Substitutions in a minibinder against a TetR family transcriptional regulator

The starting design is a 70-residue helical minibinder that lays its third helix across a mostly helical surface of a TetR family transcriptional regulator from Hyphomicrobiales. All structures and binding effects described here are computed, and would need confirming by experiment.

Target sequence: MGRHSLRERFIESGVMTLHQRGFFGVGVREICAEANAPQGSFINHFGSKEAFAVAVLDRYFERTEAIIAATLGDDTRTAMDRLTAYFDVITDALAGAGWRHGCMISNMSLEAAEHSDLIRGRLEQIFASLTQHFSAGIRAAQAAGSVRADLDPDELADVLLSSWHGAMLRMKVERSSKAIDRFKRVMLSTLLIPPASEPAPNPGHA

Starting binder sequence: SLIEEVKEIIEEMKENGPSPERIKKLARLGRKFLKAYEAGESPEYYTPEAFILAEKILIMFQNLGISPYD

The predicted pose of the binder on its target:
Amino acid sequence: MGRHSLRERFIESGVMTLHQRGFFGVGVREICAEANAPQGSFINHFGSKEAFAVAVLDRYFERTEAIIAATLGDDTRTAMDRLTAYFDVITDALAGAGWRHGCMISNMSLEAAEHSDLIRGRLEQIFASLTQHFSAGIRAAQAAGSVRADLDPDELADVLLSSWHGAMLRMKVERSSKAIDRFKRVMLSTLLIPPASEPAPNPGHA
Amino acid sequence: SLIEEVKEIIEEMKENGPSPERIKKLARLGRKFLKAYEAGESPEYYTPEAFILAEKILIMFQNLGISPYD
């Protein structure tokens, strides 16, 4: 049985409230009320609202890593299908939720990076980790011949993820799937695909 | 089954959008599912499909402002 410590209740509250209302849109009092917790205990557990936001980002990213493991880590899929599965799982949930709020990582980047070196530093680490996961997935797809092999996989991962986060930013403004549909069509079905004039890099394995 | 009921409300919400009634139904069924999932109530909760479903529920809850454990 999982213990729901007071610290854990704060973090669970923050994952919801910071995602919904942003770092500046919710105060410590509101965080404590949502967690059913005394205000004095917040400072004891986190020391600052910025340190709390970092803990919340870590929890949000743990869920992202769980999705990565279930999709990019699914060896029963082709390498290209692993990449598309990640985006499809998240798109399904966003559709069911009405195309709102998007990604806490990108939202916090826009809101807090100019105002907190602590939050900015953790976001930088999270982006590097995302790039590493997707670069590994892209390398596997390049070796299988389903992704173009003439471009650096780290750079492809960065562009793919930046485009994805931008699509979710547009999605939350437009309240529709259009930006996500365009991302999937242009990035996944076109720009990642090997150029017609270039052979696949892994001809020795079918 | 509870898994099938959750899948059905998610699909209905994907096709028709969230509404106050669909959000209430998702909250009730999703919390029940997450509780059963965390408890490991039966073999069906130890599958990759149940894992992905739990993550979808958590993403939807987060975007809809639903607490997963109330």
């Amino acid at each position: 049985m999982g213990r729901h410590s007071l610290r854990e209740r704060f973090i669970e509250s923050g994952v919801m409230t910071l995602h919904q209302r942003g770092f500046f849109g919710v105060g410590v009092r509101e965080i404590c009320a949502e967690a059913n917790a005394p205000q004095g205990s917040f400072i004891n557990h986190f020391g600052s609202k910025e340190a709390f936001a970092v803990a919340v980002l870590d929890r949000y990213f743990e869920r992202t890593e769980a999705i990565i493991a279930a999709t990019l880590g699914d060896d029963t899929r082709t390498a290209m299908d692993r990449l598309t599965a990640y985006f499809d799982v998240i798109t399904d949930a966003l559709a069911g939720a009405g195309w709102r709020h998007g990604c806490m990582i990108s939202n916090m980047s826009l809101e807090a990076a100019e105002h907190s070196d602590l939050i900015r530093g953790r976001l930088e680490q999270i982006f590097a980790s995302l790039t590493q996961h997707f670069s590994a997935g892209i390398r596997a797809a390049q070796a299988a011949g389903s992704v173009r092999a003439d471009l650096d996989p780290d750079e492809l991962a960065d562009v793919l993820l930046s485009s994805w986060h931008g699509a979710m930013l547009r999605m939350k403004v437009e309240r529709s799937s259009k930006a996500i549909d365009r991302f999937k069509r242009v990035m996944l079905s076109t720009l990642l695909i090997p150029p017609a004039s270039e052979p696949a890099p892994n001809p020795g394995h079918a | 089954s509870l898994i099938e009921e959750v899948k059905e409300i998610i699909e209905e919400m994907k096709e028709n959008g969230p509404s106050p009634e669909r959000i209430k139904k998702l909250a009730r069924l999703g919390r029940k599912f997450l509780k059963a999932y965390e408890a490991g109530e039966s073999p069906e909760y130890y599958t990759p499909e149940a894992f992905i479903l739990a993550e979808k529920i958590l993403i939807m809850f987060q975007n809809l402002g639903i607490s997963p454990y109330d």

On the binder's third helix, F51, I52, I59, M60 and L64 cover a nonpolar target patch comprising A66, I67, A70, V89, A93, G96 and A97. Binder K14 and K56 form salt bridges with target D92, while binder Q62 and N63 hydrogen-bond to the region around target H19 and Q20. Each mutant is made from the best design so far, the incumbent, and compared with it.

Computationally, the binder carrying P18T/K56Y binds far less favorably than the incumbent. It has no reliable pose, so its new contacts are unknown. Loop residue P18 lay against target A97 and G98, and K56 against V89 and D92. Tyrosine cannot keep the salt bridge to D92, although either substitution could be responsible.

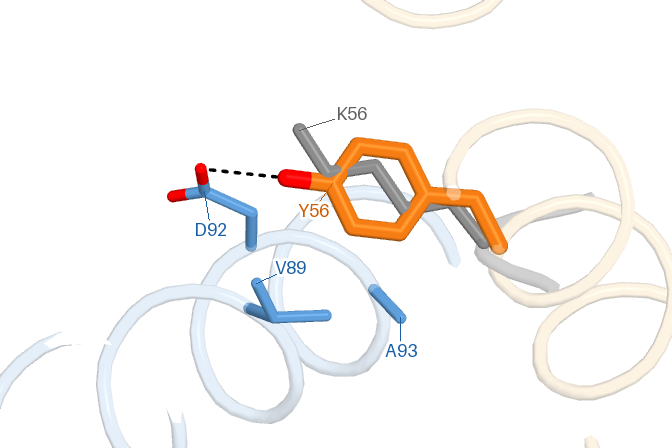
K56Y near target V89, D92 and A93, with the old side chain gray, the new one orange and target residues blue. Here and below, any dashes link polar atoms that lie close in one sampled model; the description keeps to bonds found in a majority of the models.

M60L/S67A makes predicted binding much weaker, leaving the binder's placement uncertain. M60 rested on target A93 and G96, whereas loop residue S67 only grazed M16. Branched leucine may fit that shallow surface less well than flexible methionine.

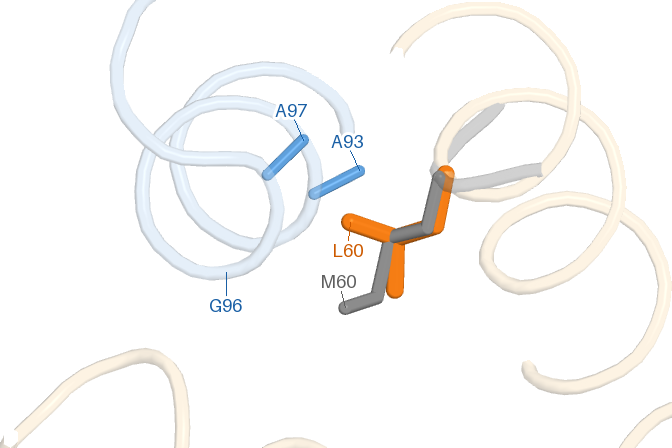
M60L, overlaid on the earlier design's pose, with target A93, G96 and A97.

With K14Y/Y69K in place, the binder is predicted to fall far short of the incumbent, and no dependable pose emerges. The first helix loses the charge that paired with target D92, and the terminal loop loses the ring that lay against target E12. A lysine that might attract E12 evidently does not rescue the pair.

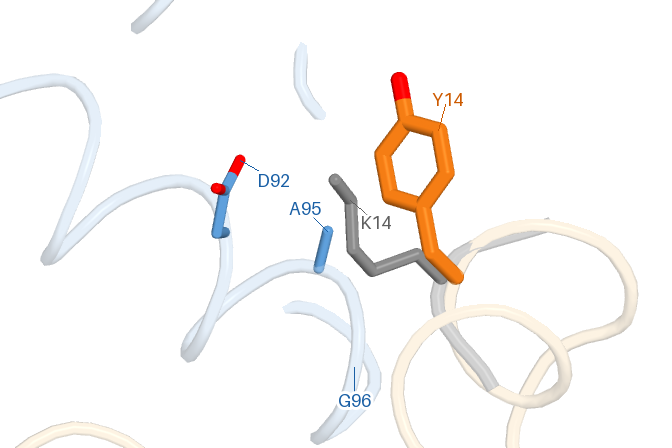
K14Y, overlaid on the earlier design's pose, with target D92, A95 and G96.

The M60K/G65L mutant binds much less favorably in the calculation and cannot be placed with confidence. Lysine would bring a charge onto target A93 and G96, which offer no countercharge. Binder G65 scarcely reached target M16 and Q20, but its loop may need glycine's flexibility.

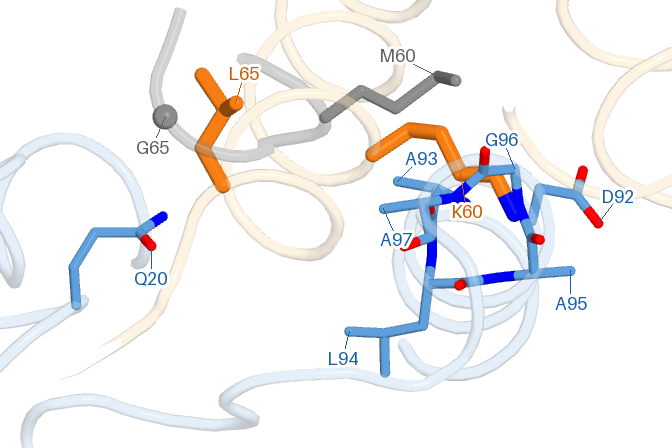
M60K/G65L, overlaid on the earlier design's pose, with target Q20 and D92 through A97.

K14D/M60V makes modelled binding far weaker, again without a trustworthy pose. Aspartate would face target D92 with a like charge, and valine may be too short to cover target A93 and G96 as methionine did.

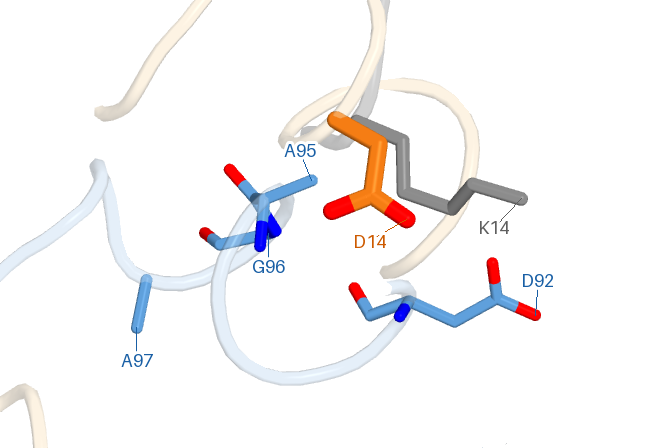
K14D, overlaid on the earlier design's pose, with target D92, A95, G96 and A97.

With L58I/L64W in place, the binder greatly underperforms the incumbent in the prediction, and its contacts cannot be assigned. On the third helix, L58 only brushed target R63, while L64 sat on A97. Tryptophan may be too bulky there, and isoleucine generally suits helices less well than leucine.

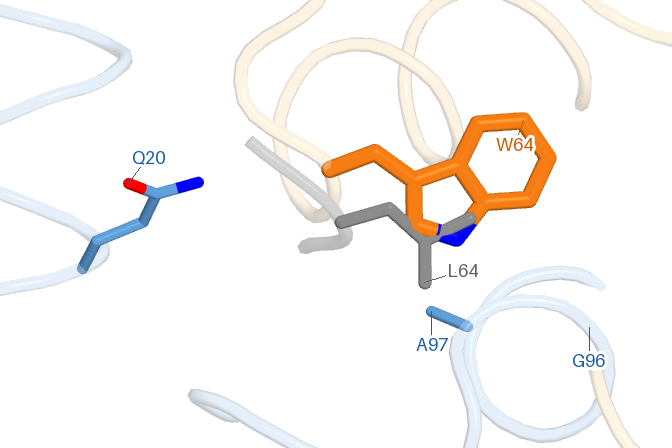
L64W with target Q20, G96 and A97.

Computationally, the binder carrying P18L/Y69F binds more favorably and becomes the incumbent. L18 keeps proline's contacts with target A97 and G98. F69, lacking tyrosine's hydroxyl, stays on target E12 and also reaches H4. Better nonpolar packing by these loops may outweigh the apparent costs: binder Q62 loses a hydrogen bond to the target V15 backbone, N63 leaves target A97, and E11 approaches the like charge of target D92.

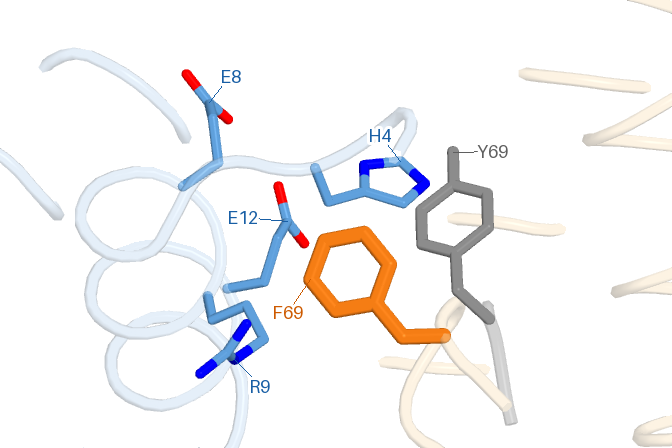
Y69F with target H4, E8, R9 and E12.

F51L/E55Q makes predicted binding stronger, and both substitutions are carried forward. On the third helix, L51 retains target A70 but gives up A66, while Q55 lies on A66 and I67 as glutamate did. A neutral amide plausibly suits this nonpolar surface better than a carboxylate. Binder N63 also gains a hydrogen bond to target H19 and contact with H101.

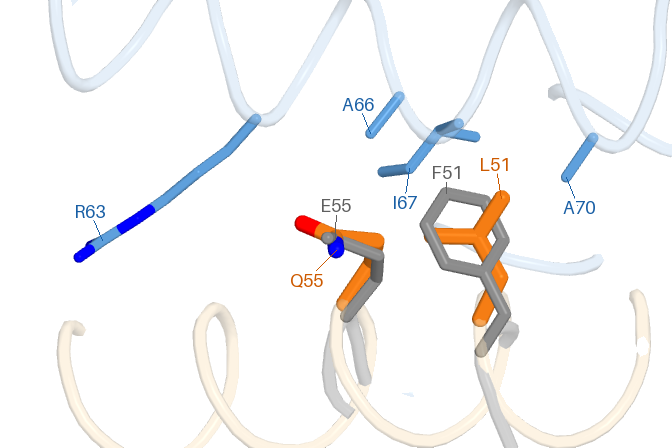
F51L/E55Q with target R63, A66, I67 and A70.

With G40K/F69L in place, the binder is predicted to outperform the incumbent and replaces it. Loop position 40 has no lasting target contact before or after. In the preceding model, F69 touches target M1, H4, R9 and E12, and leucine keeps all but M1. These contacts do not explain the gain.

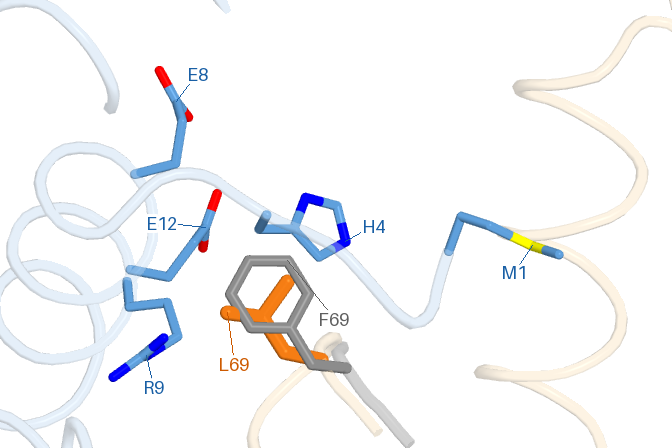
F69L with target M1, H4, E8, R9 and E12.

The E38V/L58M mutant is computed to bind less favorably than the incumbent. Position 38, on the second helix, makes no steady contact, and M58 meets target R63 as leucine did. The cost may be indirect: although binder I59 gains target I67, K56 loses target A93, and N63 loses both target H101 and its backbone hydrogen bond to Q20.

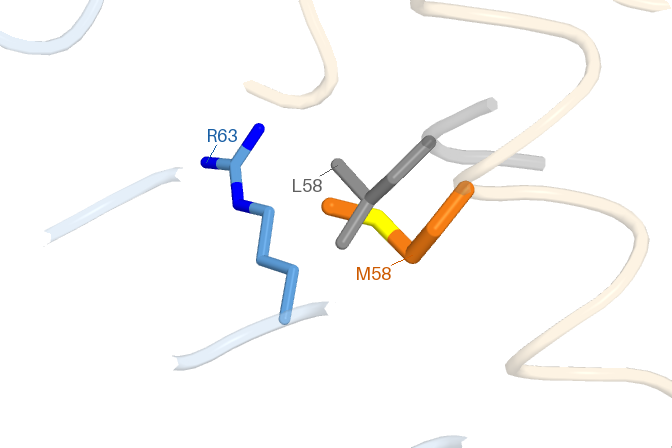
L58M with target R63.

K14S/N63A makes predicted binding weaker. S14 keeps target A95 and hydrogen-bonds to the G96 backbone, but forfeits the D92 salt bridge. Binder A63 bonds through its backbone to target Q20 and H101, yet lacks asparagine's hydrogen bond to H19 and its packing against A97 and H101. The new bonds seem insufficient to replace what the longer side chains supplied.

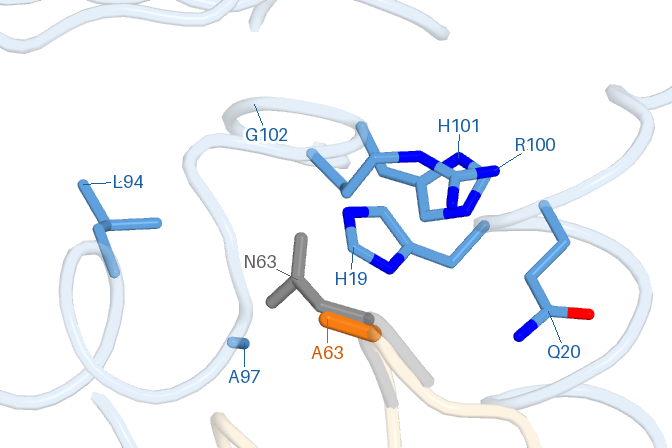
N63A with target H19, Q20, L94, A97, R100, H101 and G102.

With Y46E/L69F in place, the binder roughly matches the incumbent in predicted binding, and neither substitution is kept. Loop position 46 has no persistent target contact in either form. F69 touches target H4, R9 and E12 just as leucine does, while binder I59 loses target I90. This cautions against crediting the earlier G40K/F69L gain to leucine alone.

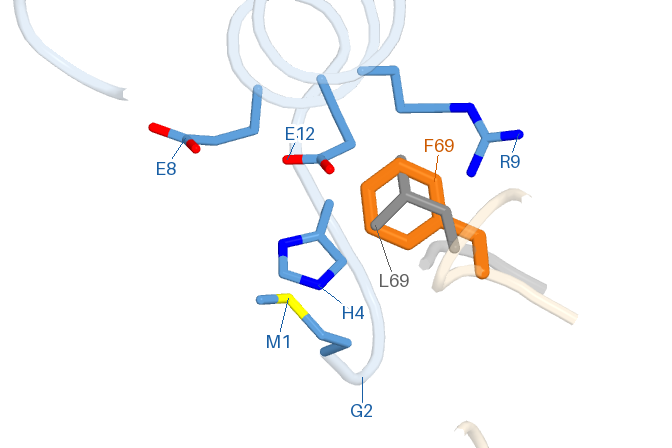
L69F with target M1, G2, H4, E8, R9 and E12.

Computationally, the binder carrying Q55D/L58D binds far less favorably, with no credible pose. Q55 lay on target A66 and I67, and L58 on R63. Although D58 could in principle pair with that arginine, aspartates offer little nonpolar surface and may destabilize the third helix.

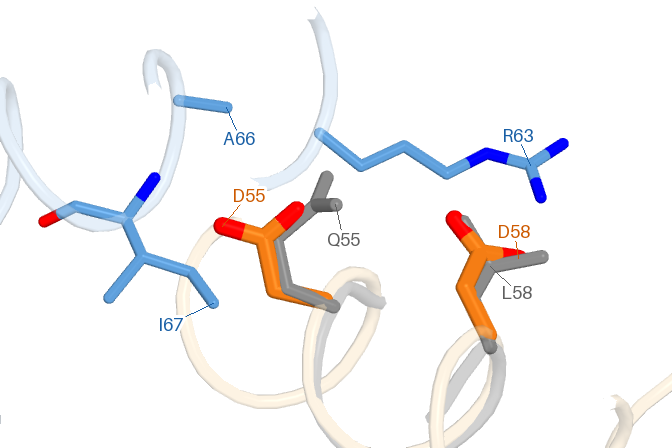
Q55D/L58D, overlaid on the earlier design's pose, with target R63, A66 and I67.

L51F/L69M makes modelled binding weaker. F51 covers target A66 and A70, whereas the incumbent's leucine now touches only A66. M69 keeps target H4 and E12 but loses R9. Binder I59 gains target I67, while N63 and P68 lose target H101 and E12, respectively. Looser packing near the binder's C terminus may outweigh the added contacts.

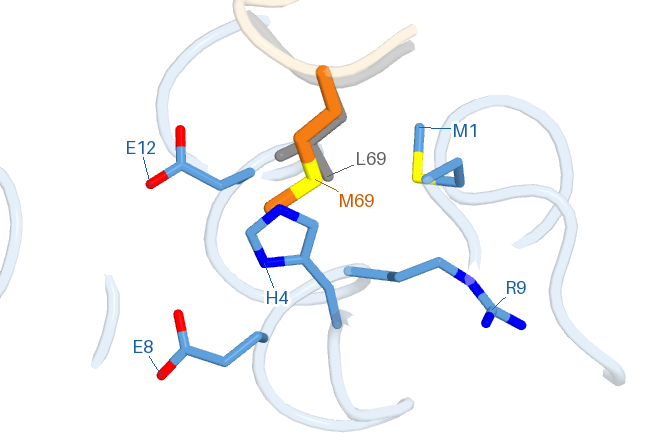
L69M with target M1, H4, E8, R9 and E12.

With P48K/Q62D in place, the binder is expected to bind about as well as the incumbent, which is retained. On the third helix, K48 reaches target A70 and forms a salt bridge with D74, where proline had no steady contact. D62 trades a hydrogen bond to target R63 for a salt bridge, keeping H19 and Q20 but losing V15 and Y60. The new charge pairs may merely offset the lost packing.

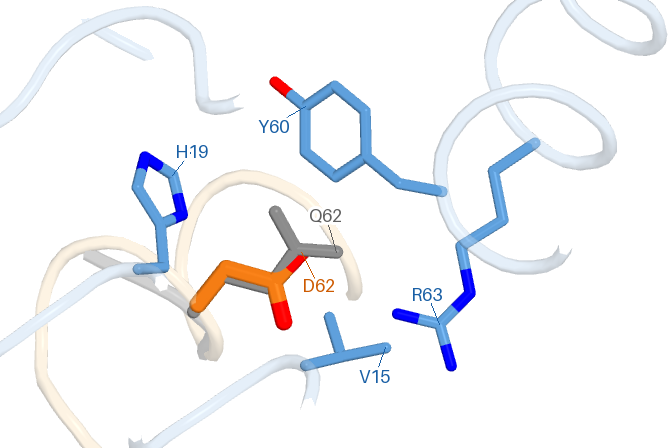
Q62D with target V15, H19, Y60 and R63.

The best design overall carries P18L/G40K/F51L/E55Q/Y69L. It is predicted to bind far better than the starting design, and its interface is modelled with confidence.

Final binder sequence: SLIEEVKEIIEEMKENGLSPERIKKLARLGRKFLKAYEAKESPEYYTPEALILAQKILIMFQNLGISPLD

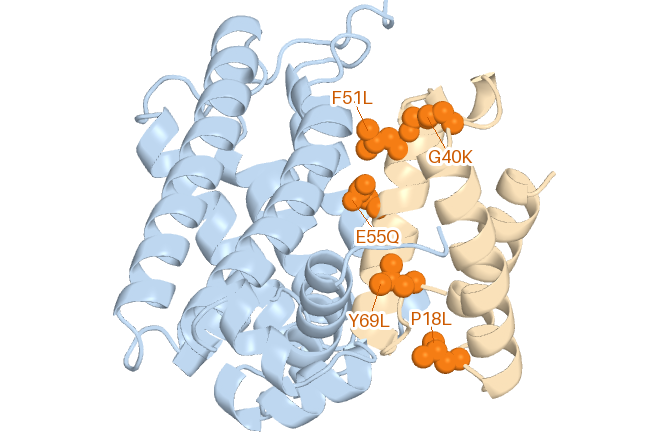
The final complex, with the target pale blue, the binder pale orange and side chains that differ from the start as orange spheres.

The predictions favor a binder whose third helix covers the target's alanine-rich patch with nonpolar side chains, here I52, I59, M60 and L64. Around this core, they favor lysines at binder positions 14 and 56 to pair with target D92, and hydrogen-bonding residues at 62 and 63 facing target H19, Q20 and R63. At the edges, the preferred binder has leucine at 18, 51 and 58, neutral glutamine at 55, and leucine or phenylalanine at 69. Because every substitution comes paired, and I52 and I59 are never varied, these individual preferences remain inferences. The predictions argue against removing either lysine, replacing M60 with a branched or charged residue, shortening N63, putting bulky residues at 64 or 65, and placing aspartates at 55 and 58.